# Shaping a minibinder against a HipA N-terminal subdomain protein

The target is a bacterial HipA N-terminal subdomain 1 domain-containing protein.

Target sequence: MLKHFKKLFSKSNDDSEIEIHLPADAKATFELKIDKVVIGKLVCEEGEWKFMYTDEFKELRNQYNHIAGFSNLDKVYSNDTLWPFFQTRIPGLKQPAVKEILKKEKINETNELELLKRFGKKTISNPYELDLV

Starting binder sequence: LSAEAKYYLENVKRTFLSIVELAERLYGKVKLATRSGDYKKLYKTVKMYGDYIAELIENFIGYAEKFKAALEAS

All structures and outcomes here are computed rather than measured, so they are plausible predictions that remain unverified.

## Helix 1 and the target around F5, T88 and S125

Problem: The starting binder is the first template, the design on which mutations are made. What happens when its helix 1 takes F16L and R25E together?

Solution: The pair is a predicted loss and is set aside. Binder F16 rests against the target's F5, while leucine finds no lasting partner. Binder R25 hydrogen-bonds to the backbone of target Q87, T88 and I90; glutamate, which cannot donate such bonds, merely leans on Q87. The salt bridge from binder K44 to target D80 also disappears. Either mutation could be responsible.

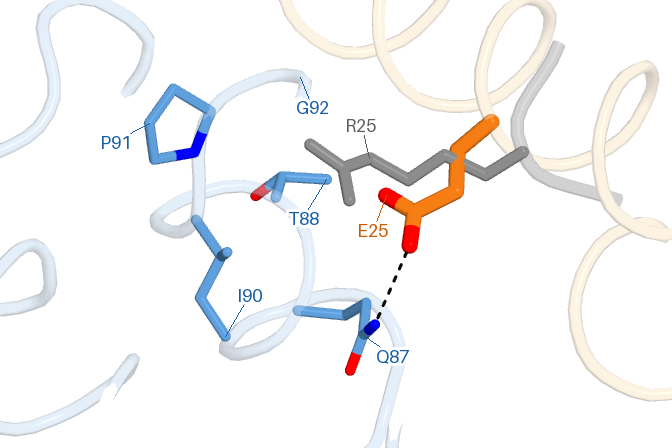
R25E near target Q87, T88 and I90, with the old side chain in gray, the new one in orange and target residues in blue. Dashes in these pictures mark polar contacts in a single prediction; the text follows the consensus of the predictions, so the two can differ.

Problem: How does V20F, which puts an aromatic ring on helix 1, fare?

Solution: The prediction hardly moves, and valine stays. Valine touches target F5 and L8, whereas phenylalanine meets only F5, so the extra bulk brings no new partner.

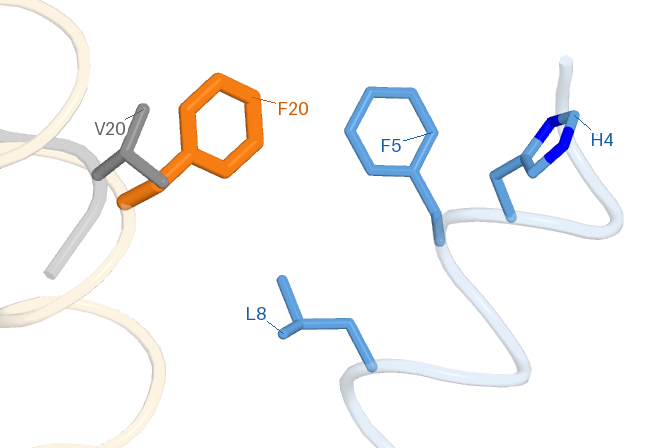
V20F beside target H4, F5 and L8.

Problem: What comes of R14I, trading a long, charged side chain on helix 1 for a branched, nonpolar one?

Solution: The calculation rates the two about equally, and the template stands. Arginine lies against target S125 and P127, isoleucine against S125 alone. The positive charge apparently contributes little here.

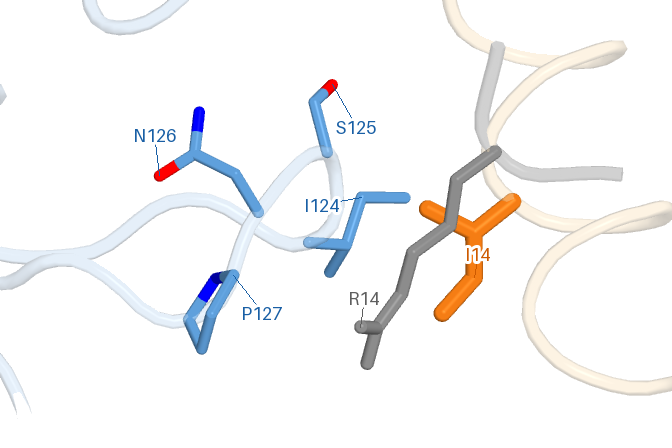
R14I beside target I124, S125, N126 and P127.

Problem: And what if the same position takes a ring, with R14Y?

Solution: This is a better predicted binder and becomes the template. Tyrosine keeps arginine's partners, target S125 and P127, and adds I124 and N126, while binder E21 gains a hydrogen bond to S125. A broad, flat ring probably covers this target loop more fully than a flexible or branched chain can.

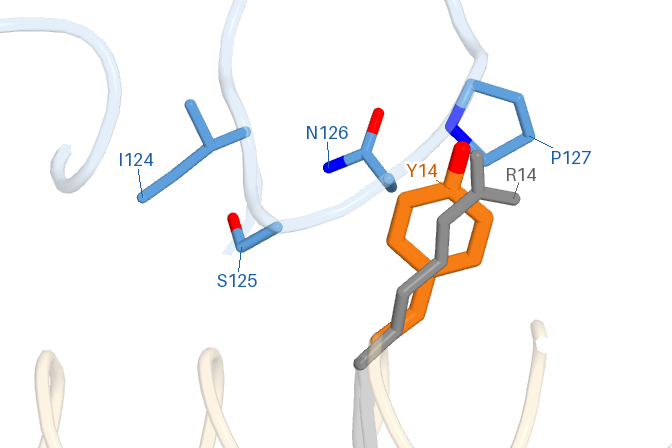
R14Y with the target loop from I124 to P127.

Problem: Further along helix 1, what does removing a negative charge with E21N do?

Solution: The step is neutral in the calculation and is not kept. Glutamate's hydrogen bond to target S125 gives way to a contact between asparagine and target T88, and binder L17 loses touch with S125. The changes may roughly cancel.

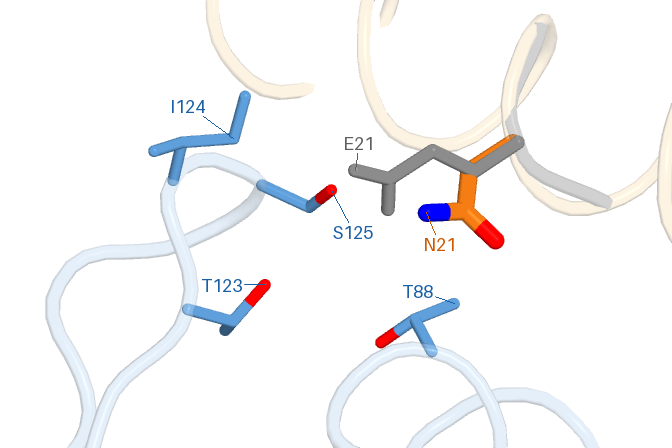
E21N near target T88, I124 and S125.

Problem: What about reversing that charge with E21R?

Solution: Predicted binding is again about level, so glutamate stays. Arginine gives up the bond to target S125, lies against T88 and hydrogen-bonds to its backbone. Binder L17 again leaves S125. In this template, position 21 seems able to serve either patch to similar effect.

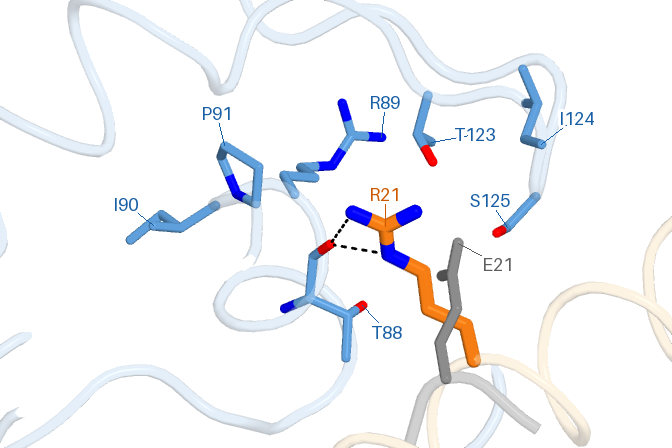
E21R among target T88, I90, P91 and S125.

## Contacts with the target's H66, E17 and Q87

Problem: On helix 2, how does the short, uncharged side chain introduced by E55S compare?

Solution: It is predicted to destabilize the complex and is dropped. Glutamate hydrogen-bonds to target H66 and the backbone of G69 while resting on A68. Serine retains only the A68 contact, probably because it is too short to reach the polar groups of this loop. A new contact between binder E24 and target L8 does not make up the difference.

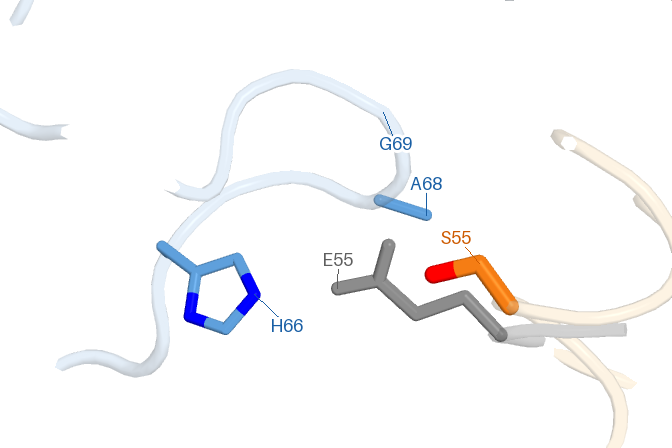
E55S beside target H66, A68 and G69.

Problem: What follows when G28H gives a helix 1 glycine a side chain?

Solution: There is no clear predicted change, and glycine stays. Histidine, despite its size, only grazes target E17, just as glycine does.

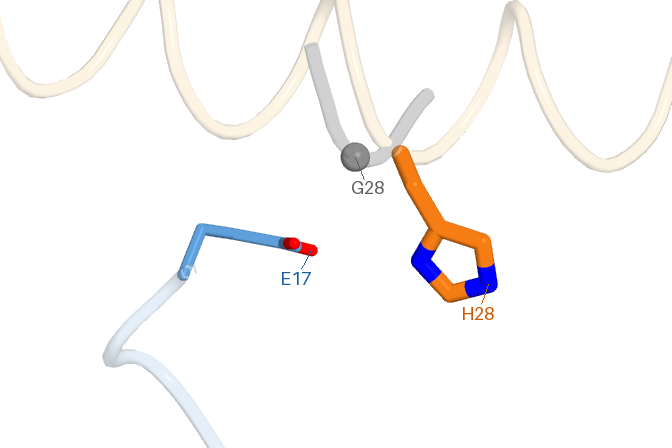
G28H next to target E17.

Problem: How does R25V, placing a small hydrophobic residue on helix 1, affect the complex?

Solution: The calculation favors it, and V25 joins Y14 in the template. Here arginine hydrogen-bonds to target Q87 and to the backbone of Q87 and I90, while valine just brushes Q87 and T88. The new contacts appear further along the helix: binder K29 meets target Q87, and binder K31 forms a salt bridge with target E17. A compact side chain may let this stretch settle against the target, outweighing the lost hydrogen bonds.

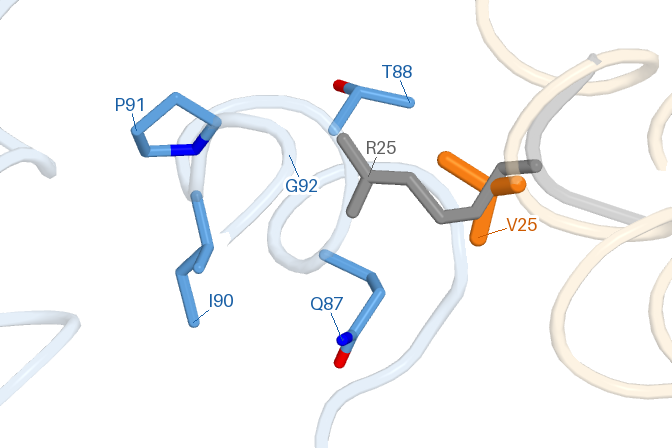
R25V near target Q87, T88 and I90.

## The target's N-terminal stretch

Problem: What does an added positive charge on helix 1, S36K, do?

Solution: The predicted result is a draw, and serine remains. Serine has no regular partner, whereas lysine forms a salt bridge with target E19. However, binder K31 loses its bridge to target E17, so one ion pair seems simply to replace another along this acidic loop.

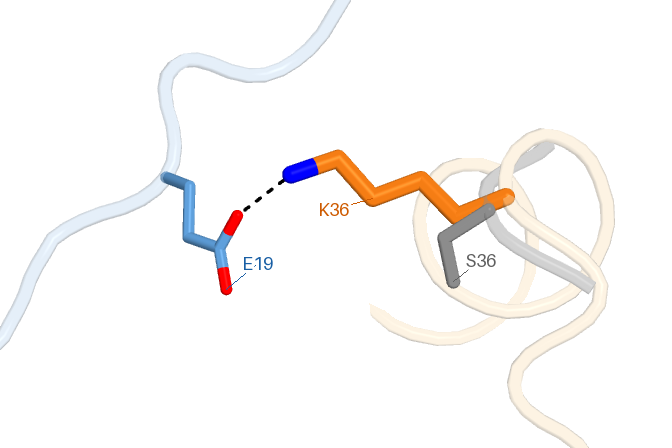
S36K next to target E19.

Problem: Back at position 28, how does the small hydroxyl side chain of G28S fare?

Solution: It is about as good a predicted binder as the template and is not adopted. Serine turns glycine's faint contact with target E17 into a hydrogen bond, and binder K31 bonds to the backbone of target N13. Polar bonds to a loop must compete with water, which may explain the small return.

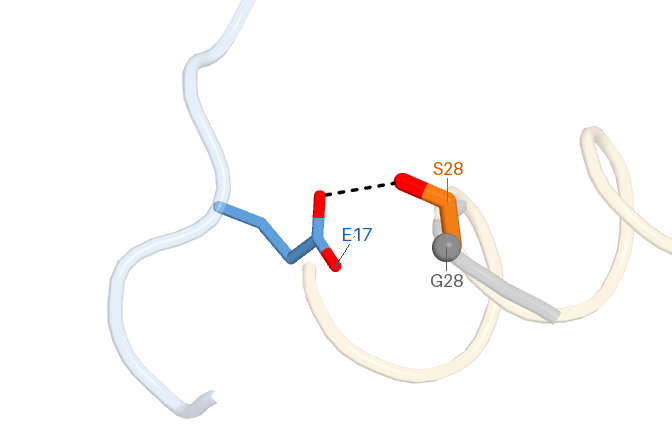
G28S next to target E17.

Problem: What is the effect of Y27R, which swaps the neighboring ring for a charged chain?

Solution: The calculation shows no real preference, so tyrosine stays. Both side chains lie against target L8, arginine perhaps using its aliphatic stem. Binder R35 loses contact with target D15 at no evident cost.

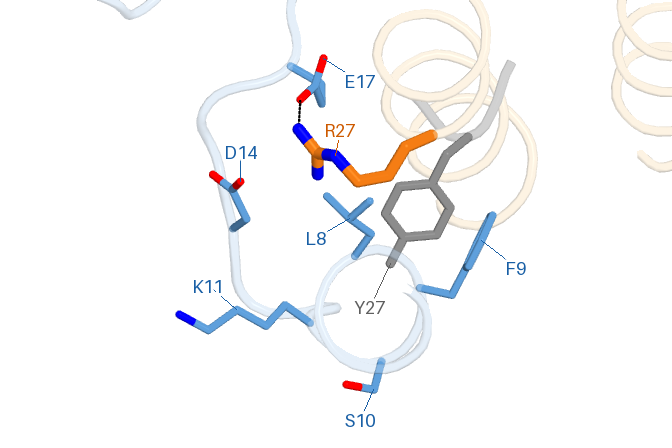
Y27R near target L8, F9, K11 and E17.

## Both helices against the target's loops and P84

Problem: How does Y14L, replacing an aromatic residue on helix 1 with an aliphatic one, turn out?

Solution: It makes a poorer predicted binder, and Y14 is retained. In this template tyrosine spans target S125, N126 and P127, but leucine reaches only S125. Binder E21 also leaves target T88, although binder K44 gains a hydrogen bond to target N79. Together with the isoleucine step, this suggests that the loop rewards the ring's breadth more than hydrophobicity alone.

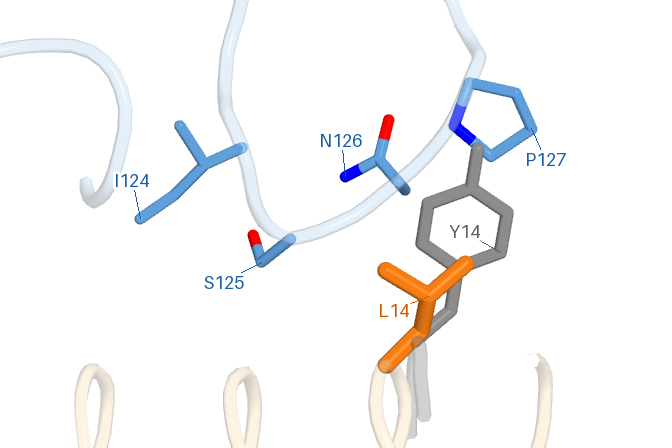
Y14L beside target I124, S125, N126 and P127.

Problem: What happens with L32G on helix 1 and E55D on helix 2?

Solution: The predicted loss is large, and neither is kept. Binder L32 lies across target E17 and E19, and glycine holds neither. Aspartate keeps glutamate's contact with target A68 and its bond to the G69 backbone, but misses H66. Binder K29 and K31 also lose target Q87 and E17, respectively. Both helices give up contacts, and this step cannot divide the cost between the mutations.

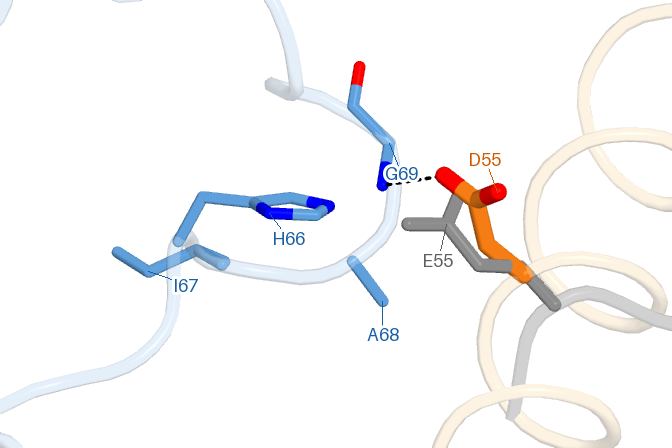
E55D with the target loop from H66 to G69.

Problem: How does the complex respond to Y49L on helix 2?

Solution: The calculation strongly disfavors it, so tyrosine stays. Both residues touch target P84, and that contact does not explain the result. Elsewhere, binder K29 and K31 lose target Q87 and E17, while binder V20, E24 and Y27 pick up target L8, K11 and S12, respectively. The tyrosine may help set how helix 1 sits on the target.

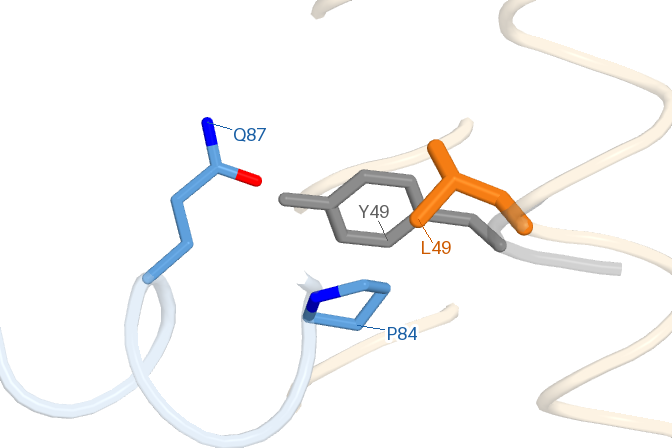
Y49L near target P84 and Q87.

## The middle of helix 1 and its surroundings

Problem: What results from changing two charges, with E24R on helix 1 and K41Q on helix 2?

Solution: Predicted binding is essentially unchanged, and so the template stands. Position 24 moves from touching target L8 to hydrogen-bonding with the I90 backbone, while glutamine forfeits the salt bridge from binder K41 to target E19. Binder V25 gains contact with target T88, and binder E21 loses its bond to target S125. The two mutations may offset each other, or both may matter little.

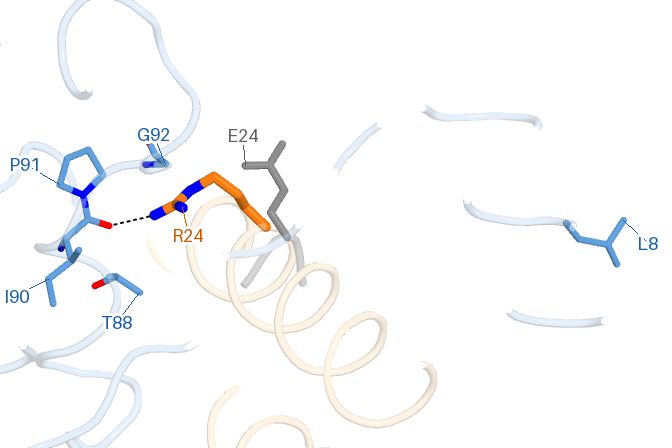
E24R among target L8, T88, I90 and P91.

Problem: What about E21S on helix 1 combined with L56F on helix 2?

Solution: The combination is predicted to destabilize the complex and is set aside. Serine, like glutamate, touches target T88 and bonds to S125, and phenylalanine, like leucine, rests on target A68. Binder V25 gains target T88, and binder Y52 bonds to the A68 backbone, but binder R35 leaves target D15 and binder E55 loses its bond to target H66. The larger ring may disturb neighboring E55, though neither mutation is tested alone.

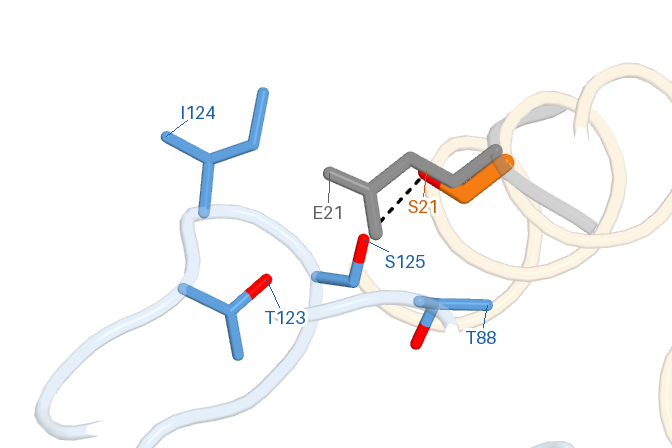
E21S near target T88, I124 and S125.

Problem: How does helix 1 fare with Y14R and Y27F together?

Solution: The calculation disfavors the pair, and both tyrosines stay. Arginine keeps target S125 and P127 but loses N126, while F27 lacks tyrosine's contact with target L8. This agrees with the earlier preference for tyrosine over arginine at position 14, although Y27F may contribute too.

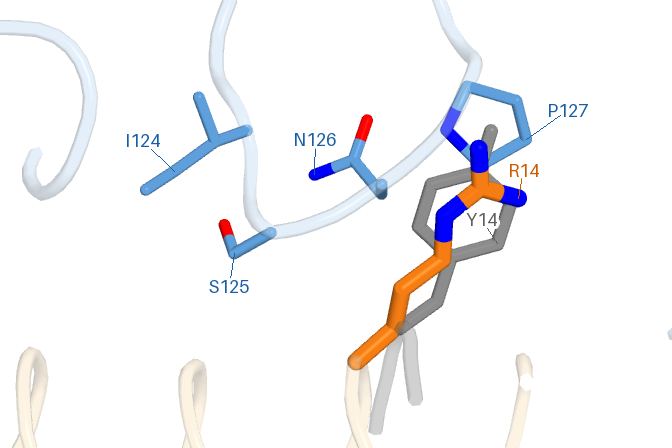
Y14R beside target I124, S125, N126 and P127.

Problem: What happens when adjacent helix 1 residues take E21R and L22G?

Solution: This is a large predicted gain, and both mutations enter the template. Glutamate touches target T88 and bonds to S125; arginine lies along T88 and P91 and hydrogen-bonds to the backbone of T88 and I90, a natural role for its guanidinium group. Binder L22 presses on target P84 and T88, whereas glycine only skims T88. Binder V25 gains contact with T88, while binder R35 and Y52 lose target D15 and G69, respectively.

E21R alone is neutral in the earlier template, where binder R25 already bonds to this stretch of backbone. Smaller residues at positions 22 and 25 may give R21 room to reach it, but L22G is never tested alone, so the credit belongs to the combination.

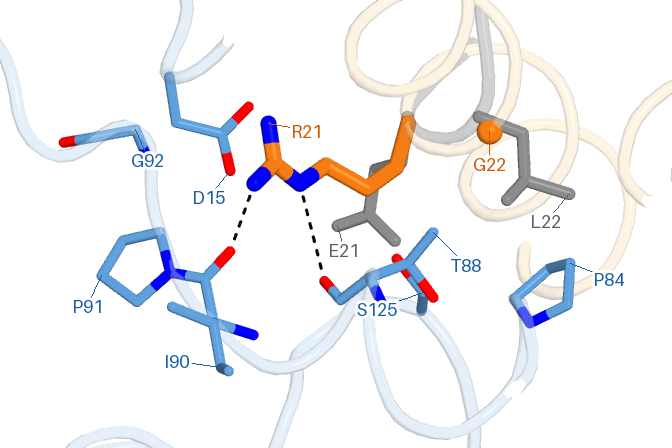
E21R and L22G among target P84, T88, I90, P91 and S125.

## What the target wants from a binder

The best design of the series carries R14Y, E21R, L22G and R25V. It is a far better predicted binder than the start, and its interface is modelled with confidence.

Final binder sequence: LSAEAKYYLENVKYTFLSIVRGAEVLYGKVKLATRSGDYKKLYKTVKMYGDYIAELIENFIGYAEKFKAALEAS

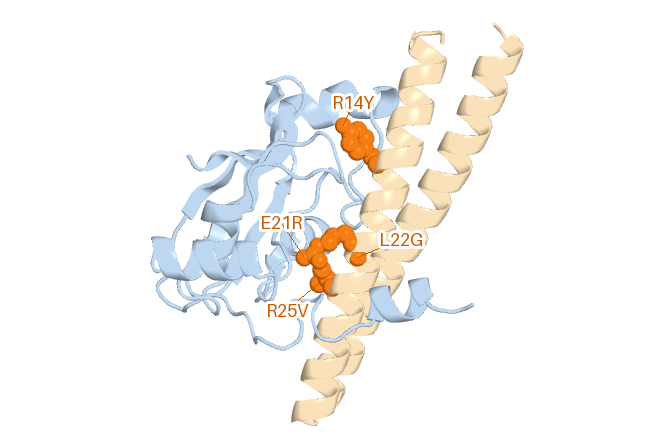
The whole final complex, with the target in pale blue, the binder in pale orange and the side chains that differ from the start as orange spheres.

On binder helix 1, the predictions favor tyrosine at position 14 to cover the target loop from I124 to P127. They also favor arginine at 21, bonding to the backbone of target T88 and I90, when it is accompanied by glycine at 22 and valine at 25.

On helix 2, they favor tyrosine at 49 against target P84, and glutamate at 55, long enough to bond with both target H66 and G69. Binder M48 and Y52 also lie on the target helix around P84, and binder K31, K41 and K44 pair with target E17, E19 and D80, though none of these binder residues is mutated alone.

The calculations argue against leucine at 14 or 49, serine at 55, and the pairs F16L with R25E, L32G with E55D, E21S with L56F, and Y14R with Y27F. Extra polar contacts from binder positions 28 and 36 to the target's acidic loop bring no clear predicted benefit.